Side-chain swaps in a nanobody against methylmalonyl-CoA epimerase

The target is a bacterial methylmalonyl-CoA epimerase: MIGKLNHIAIIVGDLEAAIERFHQLFGARLLEREFLDESQTDVAVLDLNGVHVELLSSPDETSRVGRILRERGEGVHHLSFHTDHIEAELERLHRKGVRLLDERPRRGLHGRKIAFLDPTSTDGVLIELVQEPESDHQ

The starting nanobody, numbered sequentially along its chain, is: QWQLVESGGGLVQAGGSLRLSCTASGFTYDDYHAGWYRQTAGNEREWVAFIFSWDHIFYADSVKGRFTISRDNAKNTVYLQMNSLKPEDTAVYYCATRLKTEPGTWSWGQGTPVTVSS

This is the structural model for those sequences.
């Protein structure tokens, strides 16, 4: 089953400026500042009063994030929800007729498993499932 | 080219202090963001501290109150003052910079090892 909201992802053009803006306007704390080479994704994880906001950018116009930034601009990209069993959850949702963008999980930040549902099955909202590495349960 | 060299690592007892330096060679820039990262064998690189080009500073929770990042632009040097060191701070420490106008382009140093003994 889907658990709690893990994060809200927002695509931005200038990552440092966006971090500063969220910090100055809303008191967001910078938790993580990473670059993911595989996906060419520039990442900042903010804590906003217990809610995680993931700011995303990319220098590569051909990357997934870079294409979205070029074609659609800045804005909220997806909601991510925790699951303890991502492969089983994807199969369960598929049996209920949910279309999947990712039939199998991909690697995300810190070795997390992630997968996207097709927003045509979820009222136009892009939903990500995320499973934390097993060491988080010990 | 813009090349980063870390120094100041070494062996220190728990409770001790070290000061790391990261000096850039090449052009003098006022407009770069800089940070410190650390990595242990078999694990992902972990963010430690970041200073924006306009001097706002952020720290990872694990080092707040013990570590201080600072910068001397006249010397093209970024510092990490590490106090109250713990064995879990043992890692290779890397300096990283980004030019303000090139948000996805990172420059990394070679790393300086820090060992904190019990």
């Amino acid at each position: 089953m889907i658990g709690k909201l893990n994060h809200i992802a927002i695509i931005v053009g200038d990552l440092e400026a966006a971090i500063e803006r969220f910090h100055q306007l809303f008191g967001a704390r910078l938790l993580e500042r990473e670059f993911l080479d595989e996906s060419q994704t520039d990442v900042a994880v903010l804590d906003l009063n217990g809610v995680h906001v993931e700011l995303l950018s990319s220098p590569d116009e051909t990357s997934r994030v870079g294409r979205i930034l070029r074609e659609r601009g800045e804005g909220v990209h997806h909601l991510s929800f925790h699951t303890d069993h991502i492969e089983a959850e994807l199969e369960r949702l598929h049996r209920k007729g949910v279309r999947l963008l990712d039939e199998r999980p991909r690697r995300g930040l810190h070795g997390r498993k992630i997968a996207f549902l097709d927003p045509t099955s979820t009222d136009g909202v892009l939903i990500e499932l995320v499973q934390e590495p097993e060491s988080d349960h010990q | 080219q813009w090349q980063l060299v870390e120094s100041g690592g070494g062996l220190v007892q728990a409770g001790g202090s070290l000061r790391l330096s990261c000096t850039a060679s090449g052009f003098t820039y006022d407009d770069y963001h800089a940070g410190w990262y650390r990595q242990t064998a078999g694990n992902e690189r972990e963010w430690v501290a970041f200073i924006f080009s306009w001097d706002h500073i952020f720290y990872a929770d694990s080092v707040k109150g013990r570590f201080t990042i600072s910068r001397d632009n006249a010397k093209n040097t970024v510092y990490l003052q590490m106090n109250s060191l713990k064995p879990e701070d043992t890692a290779v420490y890397y300096c990283a910079t980004r030019l303000k106008t090139e948000p996805g382009t990172w420059s990394w140093g070679q790393g300086t090892p820090v060992t904190v003994s019990s």

All structures and outcomes here are computed predictions, with no experimental check.

Relative to the starting design, the mutant F52L, R98Q, W106S is predicted to bind far worse. Before the swaps, binder F52 lies against target E16, I19 and E20, binder R98 forms salt bridges with target E16 and D42, and binder W106 rests on target R33 and F35. The mutant has no reliable placement, plausibly because two aromatic surfaces and a positive charge go at once. The start remains the working design.

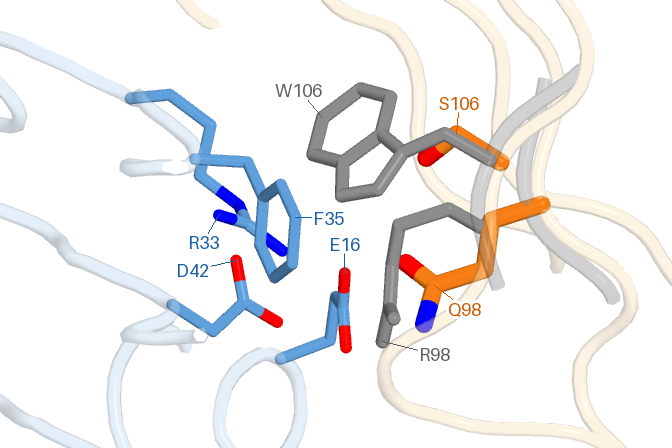
R98Q and W106S on the earlier pose beside target E16, R33, F35 and D42, with old side chains gray, new ones orange and target residues blue. These views use one predicted model apiece and draw its polar contacts as dashes; only those that persist from model to model count as bonds in the text.

For F58R with R98Q, the prediction is greatly weakened binding, with no dependable pose. Binder F58, in CDR2, normally covers target I19, H23 and L30. Arginine probably suits that largely nonpolar patch poorly, although the lost charge at binder position 98 could matter as much.

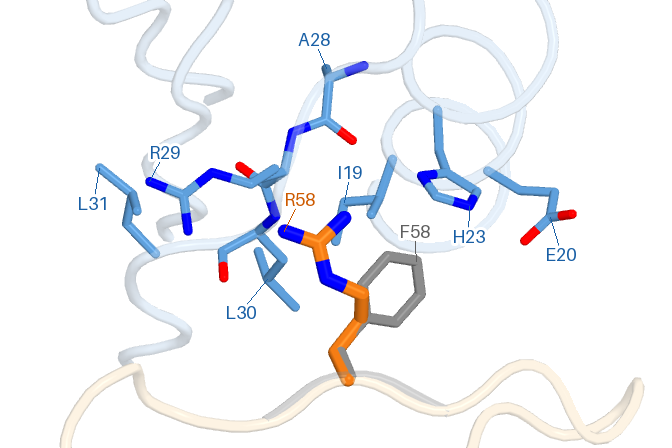
F58R on the earlier pose, with target I19, E20, H23 and L30 among its neighbours.

The modelled interface for W54M, R98K, G104K is likely far worse than that of the working design. Binder W54 touches target E16 and hydrogen-bonds to target E20, and methionine lacks its ring NH donor. Lysine keeps the charge of binder R98 but not its forked tip, while binder G104 only grazes the target. The mutant's position is uncertain, so its own contacts cannot be read.

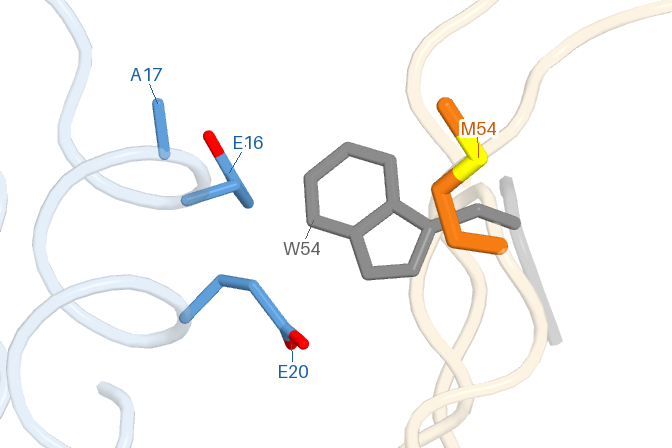
W54M on the earlier pose, near target E16, A17 and E20.

Compared with the working design, F58K with R98Y is expected to bind far worse. The binder gains a charge where its ring met target I19 and L30, and loses the charge that paired with target E16 and D42. Either mismatch could explain why no convincing pose emerges.

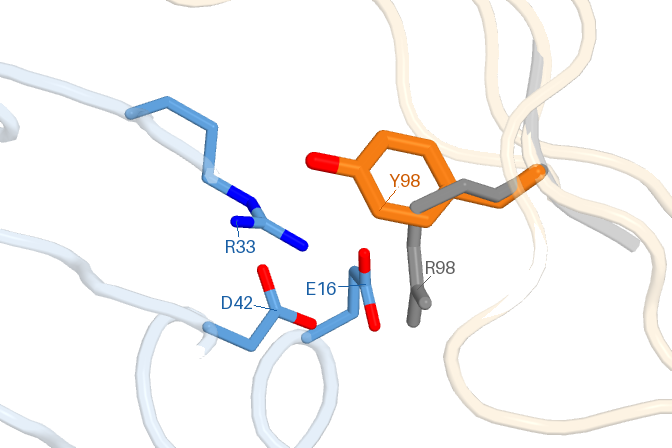
R98Y on the earlier pose, near target E16, R33 and D42.

For H56N with Y59R, the computed call is much weaker binding, without a settled pose. Binder H56 hydrogen-bonds to target E20 and leans on target H23, whereas binder Y59 just brushes target L30. The shorter asparagine may fail to keep the histidine's contacts, or the arginine may be unwelcome near a leucine.

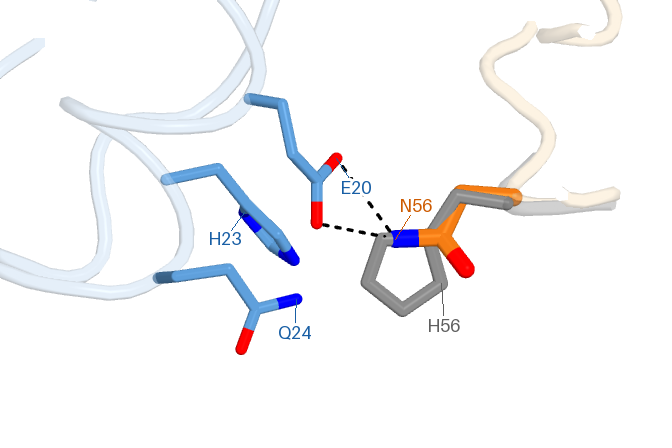
H56N beside target E20, H23 and Q24.

The predicted interface for H33Y, H56A, K100R is likely better than that of the working design. Binder Y33, in CDR1, keeps the histidine's contact with target E16 and adds a hydrogen bond to target E20. Binder R100, in CDR3, forms a salt bridge to that same E20, where the lysine had no lasting contact. Binder A56 gives up the histidine's hydrogen bond and hardly reaches the target.

The pose also shifts. Binder F50 meets target L30, binder S53 hydrogen-bonds to target E20, and binder D55 makes a backbone hydrogen bond with target H23. In exchange, framework residues Y37, E44 and W47 let go of target R33, H110 and L31, respectively. Fuller pairing of the target's E20 carboxylate may explain the gain, but no single swap can be credited. This mutant becomes the working design.

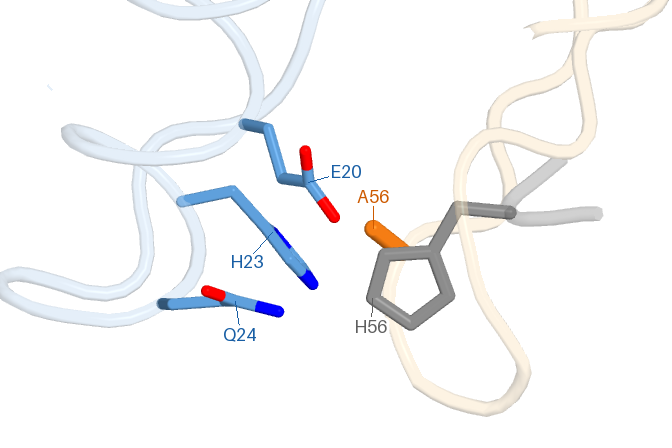
H56A beside target E20, H23 and Q24.

Relative to this new working design, D55E with R98Q is predicted to bind far worse. Binder R98 now bridges target D14 and E16, and binder D55 hydrogen-bonds with target H23 and Q24. The mutant cannot be placed with confidence. Neutral glutamine cannot form salt bridges, and the longer glutamate may also disturb the CDR2 bonds.

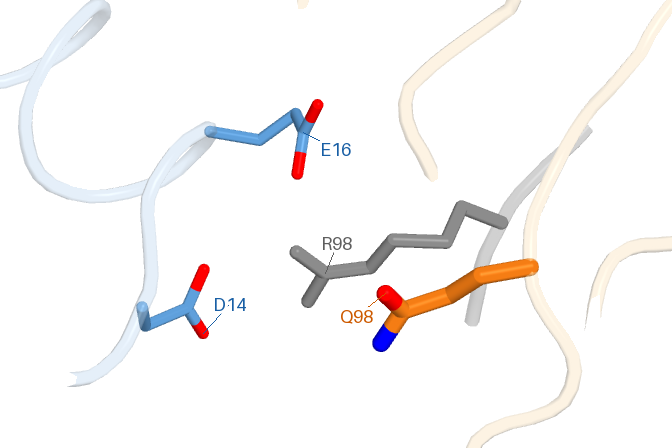
R98Q on the earlier pose, near target D14 and E16.

For Y33W with S53Y, predicted binding is sharply weakened and the pose is unresolved. Both original binder residues hydrogen-bond to target E20. Their replacements can donate hydrogen bonds too, but are larger and may crowd the glutamate or hold their donors in the wrong place.

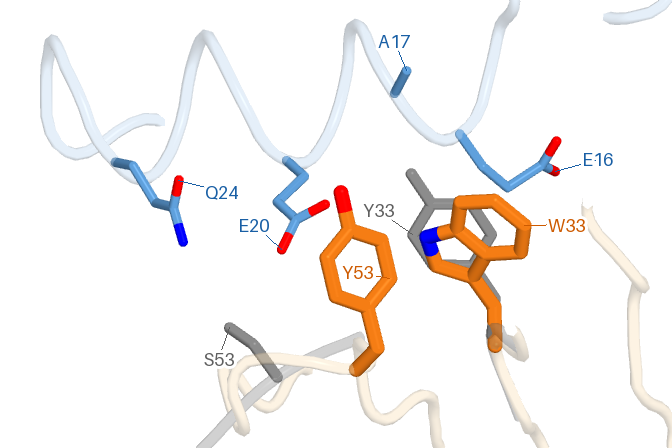
Y33W and S53Y on the earlier pose, near target E16, A17, E20 and Q24.

The computed interface for F58L, Y59I, R98K is likely far poorer than the working design's, and its geometry is uncertain. Leucine stays nonpolar but lacks the flat ring that binder F58 lays on target I19, H23 and L30. Lysine stays positive but may span target D14 and E16 less well than arginine. Binder Y59 has little contact to lose.

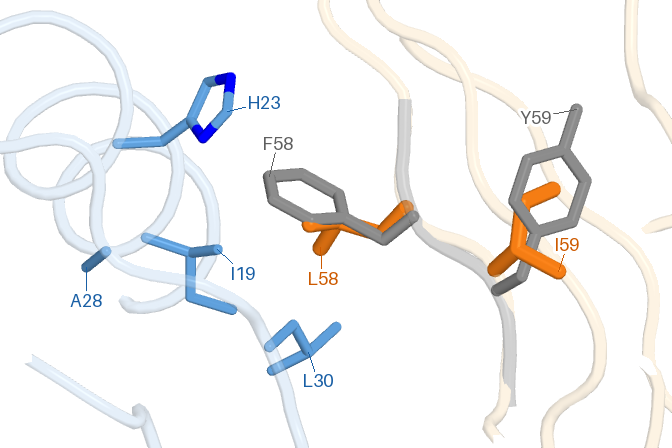
F58L and Y59I on the earlier pose, near target I19, H23, A28 and L30.

Against the working design, F52K, D55H, P103L is expected to bind far worse, and no reliable pose is found. Lysine might seem suited to target E16 and E20, but the binder F52 it replaces also covers nonpolar target I19. The other swaps alter binder D55, bonded to target H23 and Q24, and binder P103, which rests on target D14, so the cause may be shared.

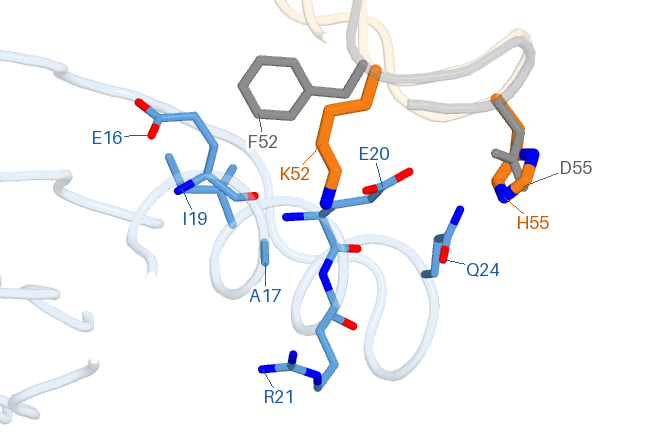
F52K and D55H on the earlier pose, near target residues including E16, I19, E20 and Q24.

For Y33V with F50M, the computed call is greatly weakened binding. Binder V33 still touches target E16 but has no hydroxyl to offer target E20. Binder M50 keeps the phenylalanine's contact with target R33 and loses the one with L30. Binder S53 and F58 also part from target E20 and I19, respectively, and a regained contact between binder W47 and target L31 apparently does not compensate.

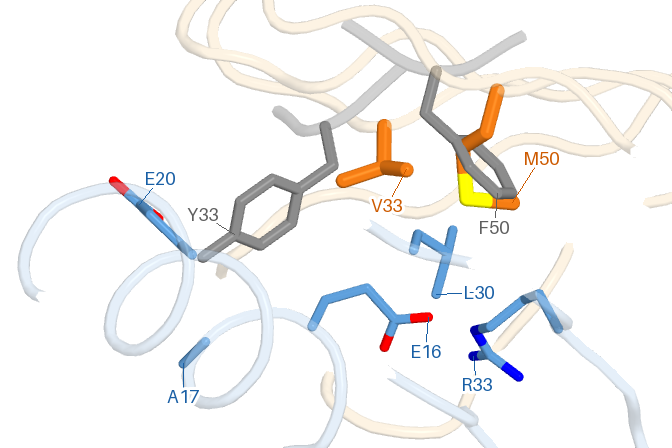
F50M and Y33V with target E16, A17, E20, L30 and R33.

The modelled interface for Y33K, F58Y, R98Y is likely far worse than that of the working design. The binder trades a ring for a charge at position 33, does the reverse at 98, and adds a hydroxyl to the ring facing target I19 and L30. No trustworthy pose results. Since net charge is unchanged, the placement of each group probably matters more than the total.

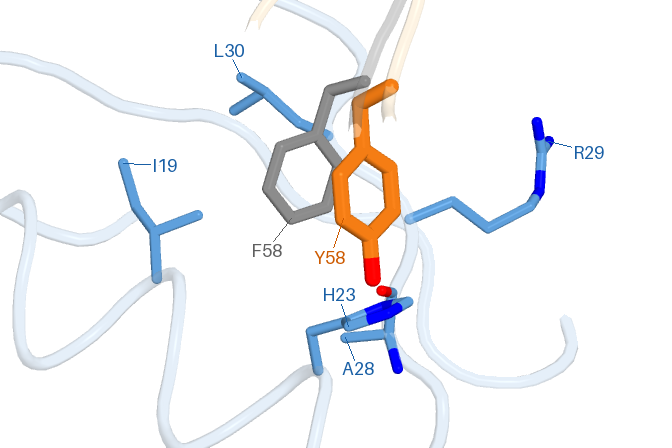
F58Y on the earlier pose, near target I19, H23, A28, R29 and L30.

Relative to the working design, A56V, I57P, F58L is predicted to bind far worse, with no clear docking position. Binder A56 only skims target E20 and H23, and binder I57 has no persistent contact, but proline removes a backbone NH and could distort CDR2. The ring of binder F58 is lost as well.

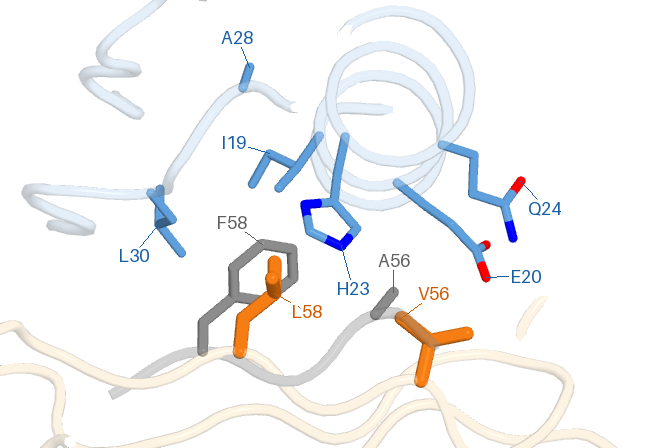
F58L and A56V with target I19, E20, H23, Q24, A28 and L30.

For F52W with R100Y, the prediction is much weaker binding and an uncertain pose. Tyrosine cannot replace the salt bridge from binder R100 to target E20. Tryptophan keeps binder position 52 aromatic, but may be too large for the space against target E16, I19 and E20.

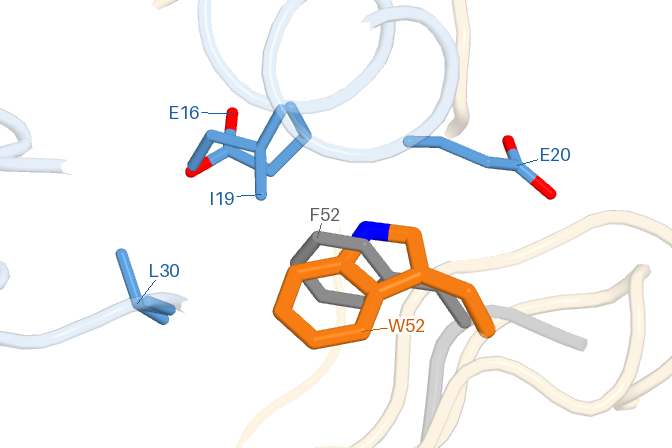
F52W on the earlier pose, near target E16, I19, E20 and L30.

The predicted interface for Y33R with W106Y is likely far poorer than the working design's. Binder Y33 and W106 both press against target E16, and Y33 also hydrogen-bonds to target E20. Arginine looks complementary to these acids, yet the mutant finds no firm placement, perhaps because the shapes of the original rings matter more than added charge.

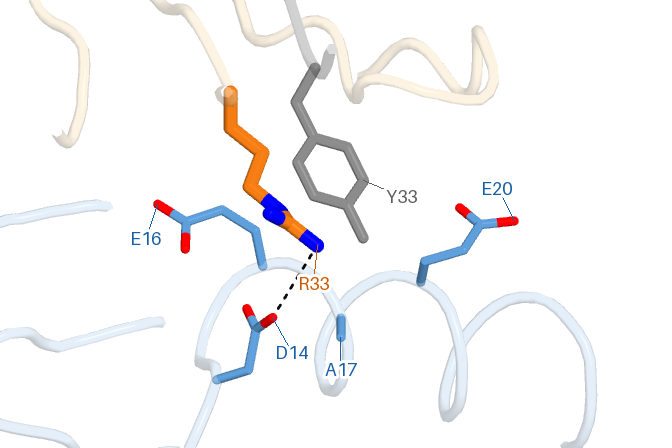
Y33R beside target D14, E16, A17 and E20.

Compared with the working design, A56S with G104A is expected to bind far worse, again without a dependable pose. Binder A56 scarcely meets target E20 and H23, and binder G104 only grazes target D42, so the contacts do not explain the loss. One possibility is that CDR3 needs a backbone shape that favors glycine.

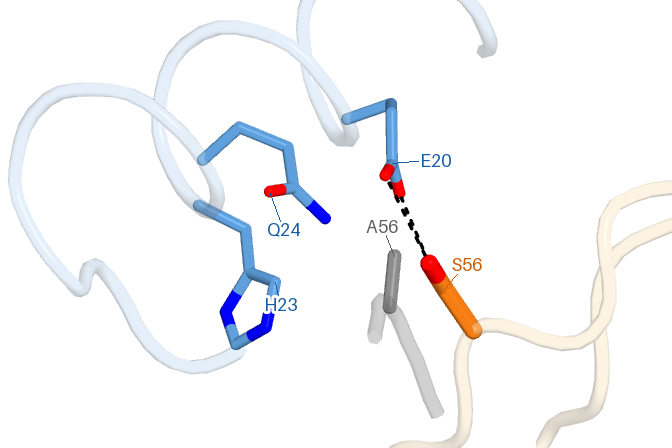
A56S beside target E20, H23 and Q24.

For W54E with Y59L, the computed call is improved binding relative to the working design. In the shifted pose binder W54 no longer holds the target, and E54 does not either, while binder L59 drops the tyrosine's faint touch on target L30. Elsewhere, framework D61 gains a salt bridge with target R29, and binder D55 loses its hydrogen bond to target Q24. The benefit seems indirect and cannot be assigned to either swap. Both are carried into the working design.

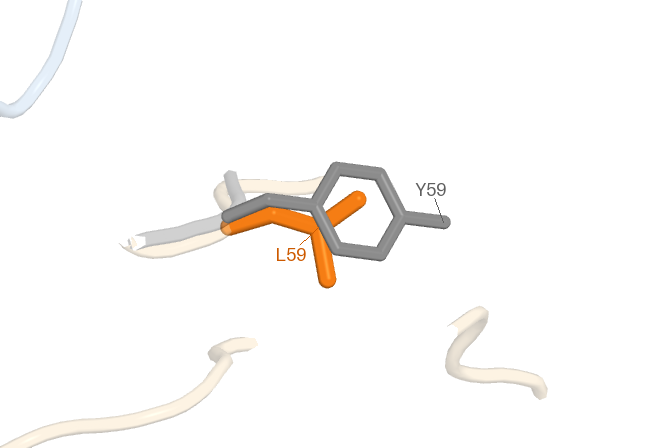
Y59L, with no target residue close enough to be drawn.

The modelled interface for A34G, A56I, P103K is likely worse than that of the updated working design. Binder I56 sits against target E20, H23 and Q24, which alanine hardly reached. Binder K103 touches target D14 as the proline did, and binder position 34 makes no steady contact either way. Binder W47 picks up target L31, but binder D55 loses its backbone hydrogen bond with target H23. That loss, or a looser backbone, may outweigh the extra packing, and the swaps are not kept.

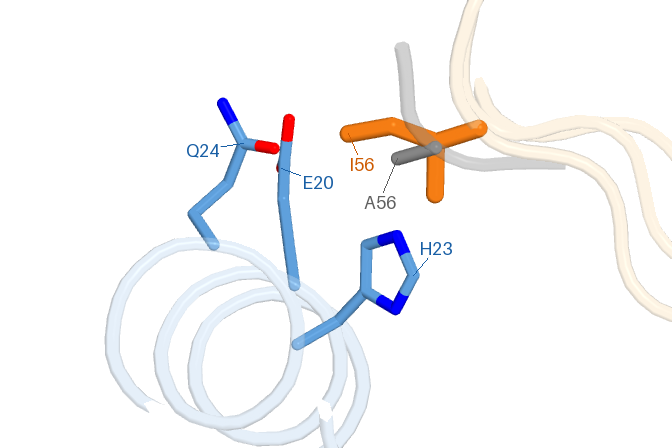
A56I beside target E20, H23 and Q24.

The best design of the series carries H33Y, W54E, H56A, Y59L and K100R. It is predicted to bind far better than the start, and its interface is modelled with confidence. Its sequence is: QWQLVESGGGLVQAGGSLRLSCTASGFTYDDYYAGWYRQTAGNEREWVAFIFSEDAIFLADSVKGRFTISRDNAKNTVYLQMNSLKPEDTAVYYCATRLRTEPGTWSWGQGTPVTVSS

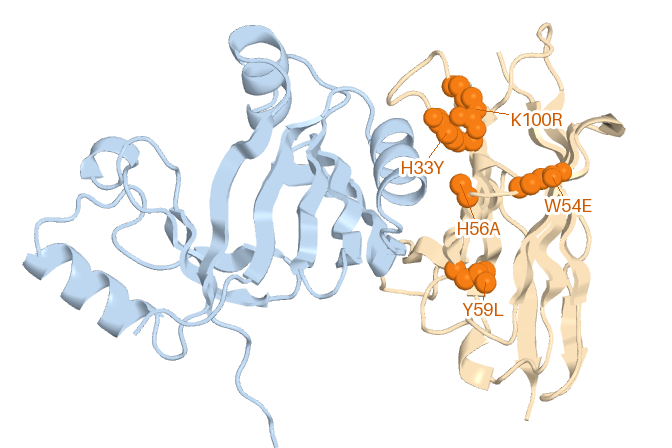
The whole final complex, with the target pale blue, the binder pale orange and side chains that differ from the start as orange spheres.

The predictions favor a binder that meets the target's acidic D14, E16 and E20 with well-placed arginines and aromatic rings. Binder R98 pairs with target D14 and E16, binder R100 pairs with target E20, and binder Y33 lies on target E16 while hydrogen-bonding to E20. Binder F52 and W106 add ring surface against target E16, and binder P103 rests on target D14. The neighbouring patch of target I19, H23, L30 and R33 favors aromatic cover from binder W47, F50, F52 and F58. Binder D55 adds a backbone hydrogen bond with target H23, and acidic binder D61 answers target R29.

The predictions argue against replacing binder R98, F58, F52 or Y33, even with similar residues, although those swaps always come with others and their individual costs are unknown. They also give no support to putting charges in place of the interface rings or to enlarging binder A56 or G104. Binder positions 54 and 59, which make no steady target contact in the final pose, accept glutamate and leucine as a pair.